# Substitutions in a minibinder against a DinB family protein

The target is a DinB family protein from a Chloroflexota bacterium. Its binding site is a mostly helical surface that mixes hydrophobic, polar and charged side chains.

Target sequence: MADRDFEQFKQSKRAEFLDGARTLPWDEIWLRMANARFALIDALQGVTQEQADWTPAQMDAEDESTWSIGEVMRHVITASPNIAEIIAATANGTTVIKGPPGQITAPASDVDDLRLQVTAVSERLLSVGNALPEDIDNQTTVPHAFFGDLPSMAWPLFQAYHDGDHTRQIKALKAHPDYPG

The binder has 75 residues and meets this site mainly through its first two helices and the loop between them.

Starting sequence: MRDSSDSDAILRLLKPLIKFFKKRKKPIISIKKSTLKVLVKQLKKLKNFKKVLREFFKDDEAFDAFYKFIKKIKK

All structures and outcomes here are computed predictions, not experimental measurements. Each mutant is compared with its parent, the best design at that point.

## T35Y

Binder T35, in helix 2, hydrogen-bonds to target E28 and N35 and rests against L31. Does T35Y compromise recognition of the target?

Prediction: Yes, recognition is severely compromised. The tyrosine keeps both hydrogen bonds and adds one to target R32, but leaves L31, while helix 1 loses some packing. The ring may be too bulky for this position.

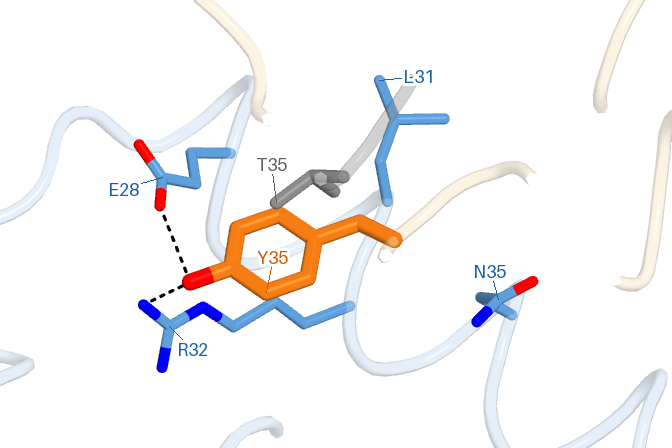
T35Y beside target E28, L31, R32 and N35, with the old side chain gray, the new one orange and target residues blue. These views use one predicted model apiece and draw its polar contacts as dashes; the text follows the consensus of the predictions, so the two can differ.

## F20D

Binder F20, in helix 1, nestles against target W26, D27, W30 and G129. Does F20D compromise binding relative to the parent?

Prediction: Yes, it compromises it badly. The mutant cannot be placed reliably on the target. Aspartate probably gives up aromatic packing while bringing a negative charge close to target D27.

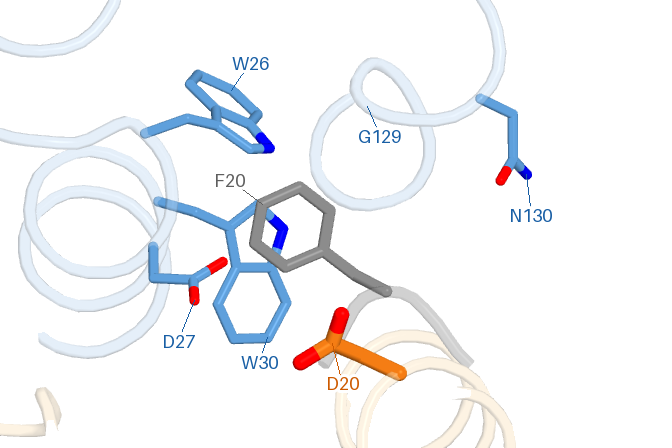
F20D with target W26, D27, W30, G129 and N130.

## P16Q

Binder P16, in helix 1, lies against target E123, L126 and S127, with a backbone hydrogen bond to N130. Does P16Q weaken or strengthen the binder's grip?

Prediction: It strengthens it, and this mutant becomes the parent. Glutamine keeps those contacts and adds another hydrogen bond to target N130. That bond may explain the gain, and removing a proline may also steady the helix.

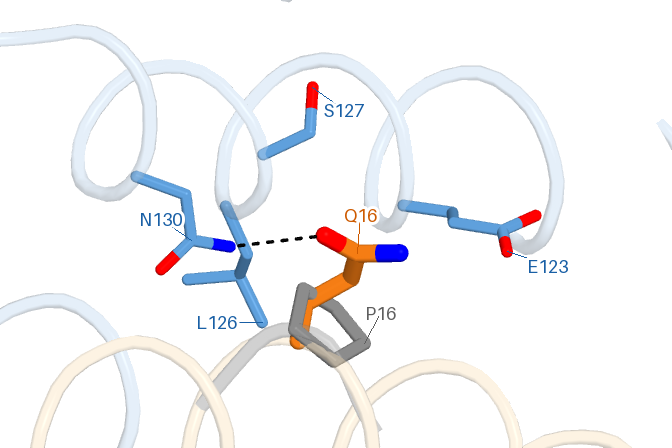
P16Q with target E123, L126, S127 and N130.

## I10M+V38L

Binder I10, in helix 1, only grazes target F38 and I41, while binder V38, in helix 2, touches target N35. How does I10M+V38L rate as a modification?

Prediction: Beneficial, most likely, and both substitutions are carried forward. Methionine now packs against target F38 and I41, and leucine stays on target N35. The longer side chains plausibly fill the interface better, though their contributions cannot be separated.

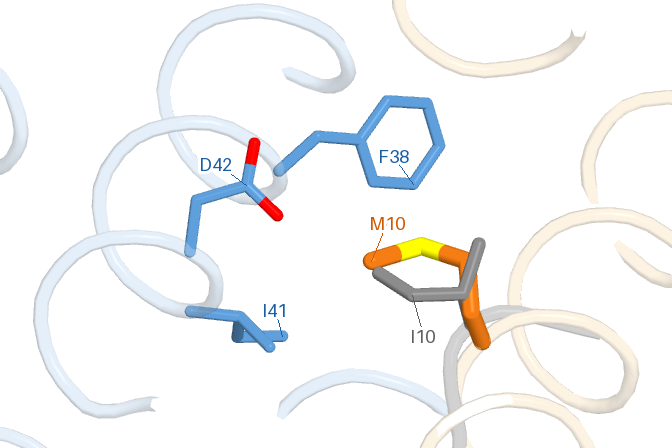
I10M with target F38, I41 and D42.

## K32D

Binder K32, in the loop, makes a backbone hydrogen bond to target E28 and sits near the like-charged target R32. Can the K32D mutant out-bind the parent?

Prediction: No, it falls far short. The binder shifts, the bond is lost, and aspartate merely brushes target N35. Repulsion from target D27 and E28 may outweigh any benefit of an opposite charge near target R32.

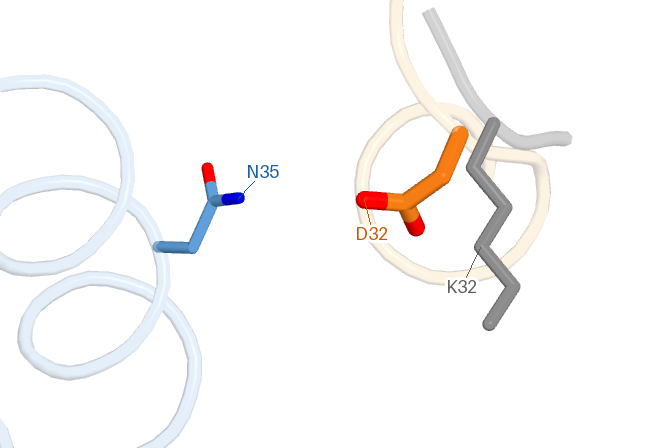
K32D near target N35, with the old binder laid onto the new pose.

## L13V

Binder L13, in helix 1, contacts target F38, S122, E123 and L126. What happens to binding when the binder carries L13V?

Prediction: Binding probably stays level, and the parent is kept. Valine loses target E123 but holds the others, and helix 2 gains packing against target F38 and D42. A smaller hydrophobic side chain seems sufficient here.

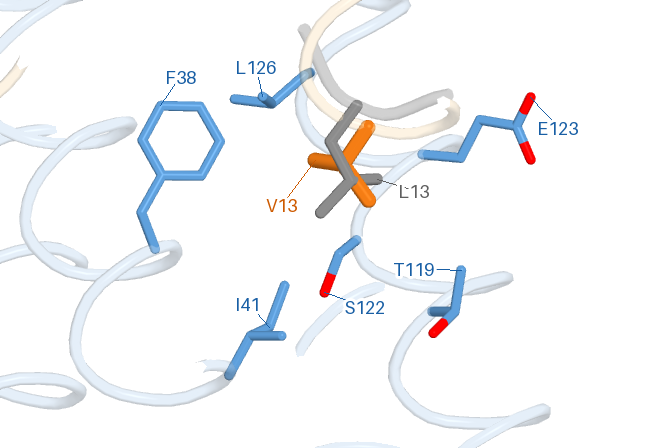
L13V with target F38, S122, E123 and L126.

## L13V+T35S

Binder L13 sits against target F38 and L126. Binder T35 hydrogen-bonds to target E28 and N35, and in this parent packs against target E28, L31 and R32. Does L13V+T35S compromise recognition of the target?

Prediction: Yes, recognition is compromised. Serine keeps the hydrogen bonds but no longer packs against target E28 or R32. Since L13V alone is neutral, the loss of threonine's methyl group is the likely cause.

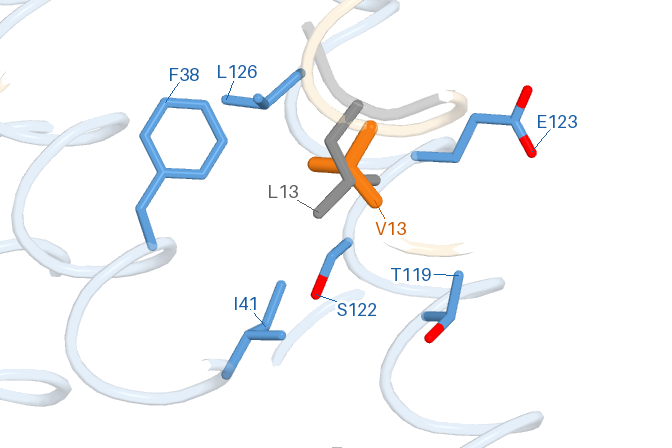
L13V with target F38, I41, S122 and L126.

## D6E+K32D

Binder D6, early in helix 1, touches target Q45, and binder K32 has its backbone hydrogen bond to target E28. Does D6E+K32D compromise binding relative to the parent?

Prediction: Yes, by a wide margin. Binder E6 forms a salt bridge with target R115, but binder D32 finds no lasting partner. K32D is very damaging alone and could account for the result; the new bridge does not rescue it.

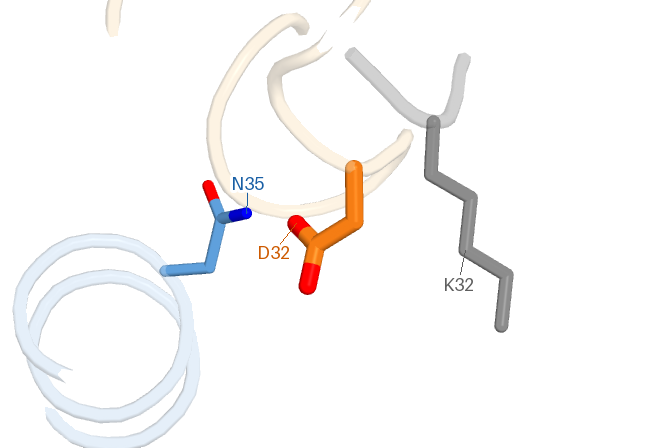
K32D near target N35, with the old binder superimposed on the new pose.

## R24H

Binder R24, in the loop, forms salt bridges with target D27 and E134. Does R24H weaken or strengthen the grip on the target?

Prediction: It weakens it greatly. Histidine hydrogen-bonds to the backbone of target G129 and touches L132, but both bridges disappear. Shorter and mostly uncharged, it is probably a poor partner for the two acids.

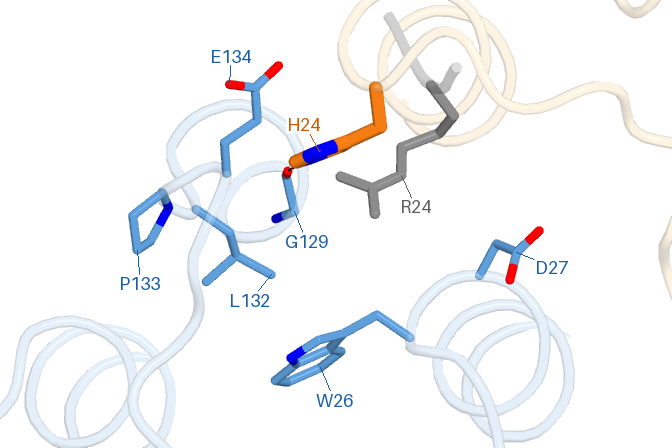
R24H with target D27, G129, L132 and E134.

## R12Q

Binder R12, in helix 1, makes a salt bridge with target E123. How does R12Q rate as a change to binding?

Prediction: Neutral, most likely, so the parent stays. Glutamine packs against target E123 and hydrogen-bonds to it, and binder Q16 gains a bond to the same residue. These neutral partners appear to compensate for the bridge.

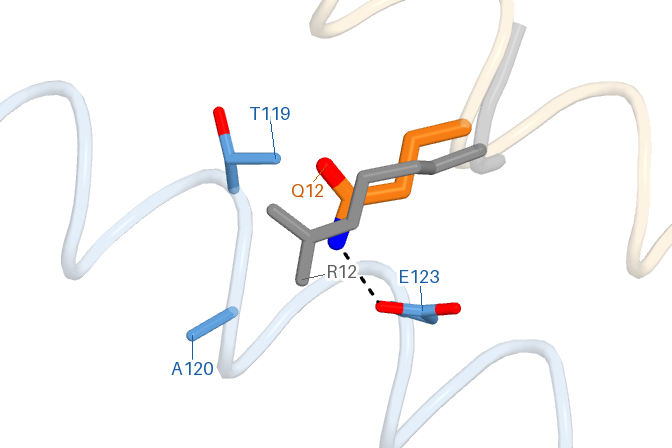
R12Q with target T119, A120 and E123.

## F21L+T35S

Binder F21, in helix 1, rests on target L31, while binder T35 packs against target E28, L31 and R32. Can F21L+T35S out-bind the parent?

Prediction: No, it falls well short. Leucine leaves target L31 and only skims D27, serine again loses packing, and binder R24 loses its bridge to target E134. Shrinking two side chains around target L31 may loosen this region, although neither substitution is tested alone.

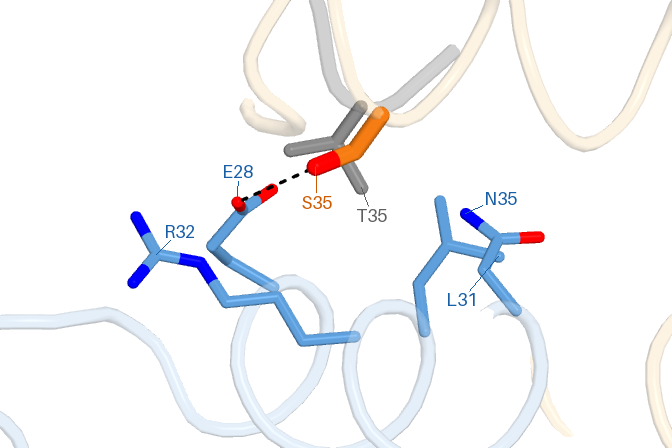
T35S with target E28, L31, R32 and N35.

## M10H+K25E

Binder M10 lies across target F38 and I41, and binder K25, in the loop, touches target E134. What happens to binding with M10H+K25E?

Prediction: Binding probably deteriorates sharply. Histidine keeps only target F38, glutamate has no stable contact, and the bridge from binder R24 to target E134 breaks. A polar ring on a hydrophobic patch, an acid near another acid, or both could be responsible.

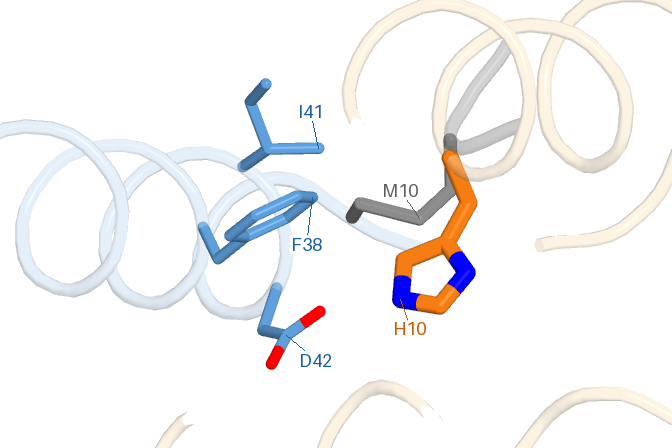
M10H with target F38, I41 and D42.

## L13V+S34N

Binder L13 contacts the patch around target F38 and L126, whereas binder S34, in helix 2, has no regular partner on the target. Does L13V+S34N compromise recognition?

Prediction: No, recognition is essentially unaffected, and the parent is retained. Valine packs against target F38, I41, S122 and L126. Asparagine stays clear of the target, which probably explains why it is tolerated.

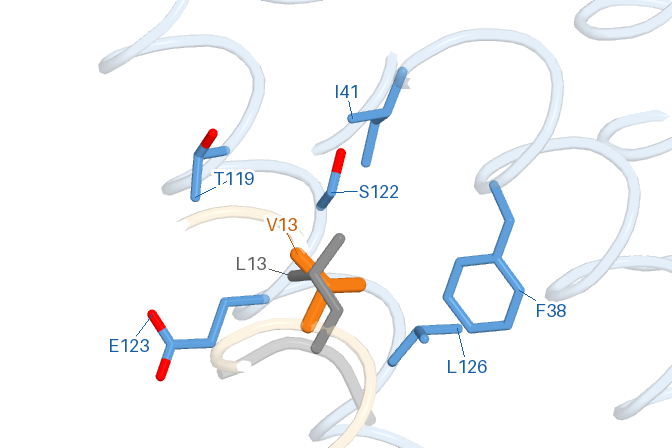
L13V with target F38, I41, S122 and L126.

## L17A+R24H

Binder L17, in helix 1, packs against target L31, A34 and F38, and binder R24 bridges target D27 and E134. Does L17A+R24H compromise binding relative to the parent?

Prediction: Yes, heavily. The binder shifts, alanine scarcely reaches target W30 and F38, and histidine touches target D27 without a salt bridge. R24H is already very harmful alone, so the cost of trimming binder L17 is unclear.

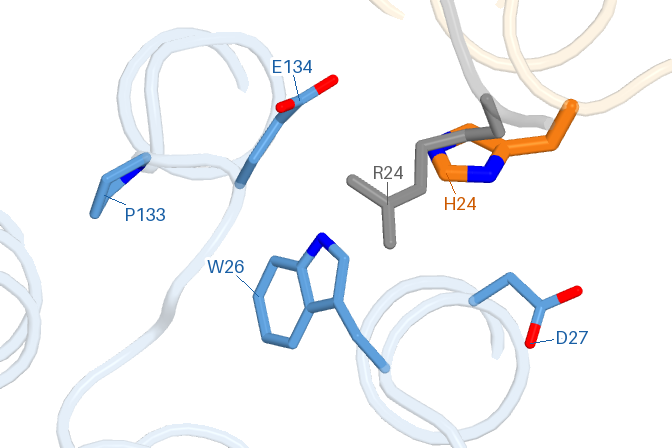
R24H with target W26, D27, P133 and E134.

## L13Q+K19F

Binder L13 contacts target F38, S122, E123 and L126. Further along helix 1, binder K19 just brushes target N130. Does L13Q+K19F weaken or strengthen the grip?

Prediction: It weakens it drastically. No dependable bound arrangement emerges, so there are no contacts to explain the loss. Burying a polar glutamine where leucine and valine both fit is a plausible cause, but K19F may contribute.

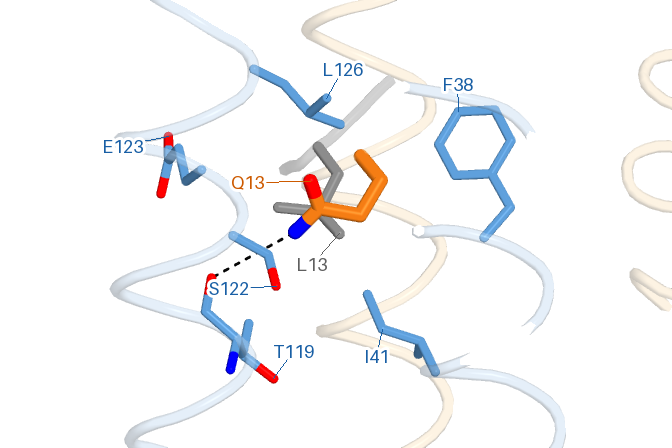
L13Q with target F38, S122, E123 and L126.

## R24A

Binder R24 lies against target D27 and pairs its charge with both D27 and E134. How does R24A rate as a modification?

Prediction: Very harmful, most likely. Alanine hardly reaches target D27, and the binder shifts, taking its M10 off target F38. Together with R24H, this suggests that the position needs a long, positively charged side chain.

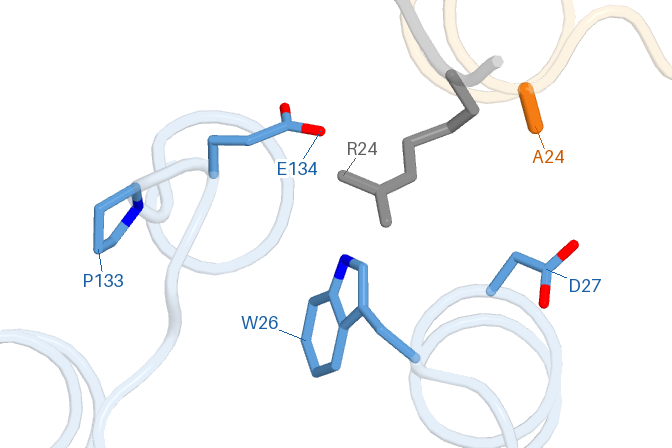
R24A with target W26, D27, P133 and E134.

## I31M

Binder I31, in the loop, sits against target D27, E28 and L31. Can the I31M mutant out-bind the parent?

Prediction: No, it falls far behind. Methionine keeps only target L31, and the binder moves, losing helix 1 contacts with target Q45, F38 and L126 as it gains others. Branched isoleucine may seat the loop in a way that flexible methionine cannot.

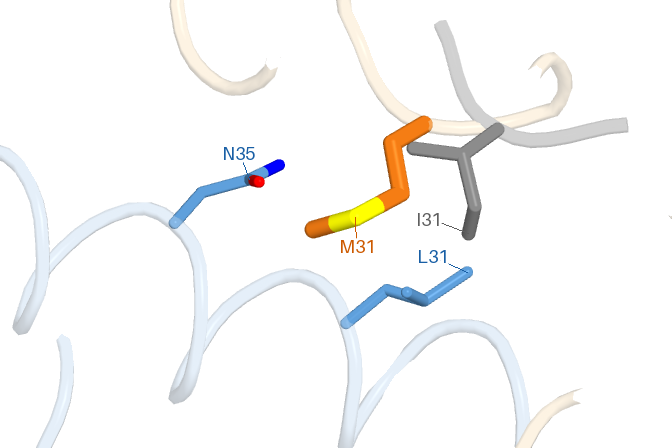
I31M near target L31 and N35, with the old binder laid onto the new pose.

## The final design

The best design carries I10M+P16Q+V38L. It is predicted to bind far better than the starting design, and its interface is modelled with confidence.

Final sequence: MRDSSDSDAMLRLLKQLIKFFKKRKKPIISIKKSTLKLLVKQLKKLKNFKKVLREFFKDDEAFDAFYKFIKKIKK

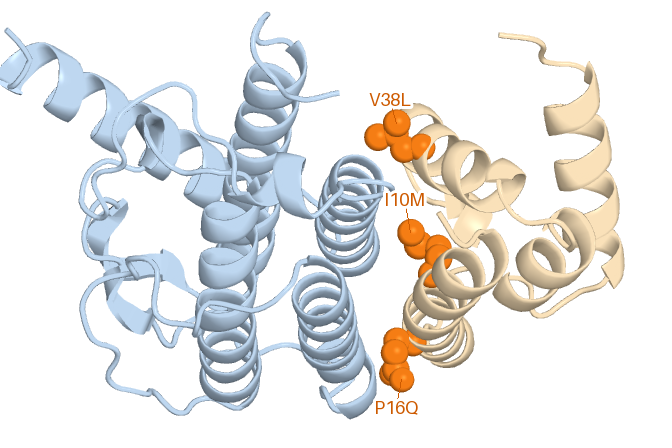
The final complex, with the target pale blue, the binder pale orange and the side chains that differ from the start as orange spheres.

## What does this target want from a binder?

The predictions favor a hydrophobic face on helix 1, with binder M10, L13 and L17 gathered around target F38, binder F20 against target W26 and W30, and binder F21 on target L31. Of these, F20 has the most direct evidence of importance; the evidence for positions 10, 17 and 21 comes from paired substitutions. Glutamine is preferred to proline at binder position 16, where it hydrogen-bonds to target N130.

Along the target's acidic edge, they favor binder R24 bridging target D27 and E134, a branched isoleucine at binder position 31, and lysine over aspartate at 32. In helix 2, threonine appears to be the best size tried at position 35, and leucine at 38 is favored together with M10. The binder tolerates R12Q, L13V and, alongside L13V, S34N, with no predicted gain.

The predictions argue against acids at binder positions 20 and 32, shorter uncharged residues at 24, methionine at 31 and a bulky ring at 35. More tentatively, they disfavor polar residues at binder positions 10 and 13 and an acid at 25.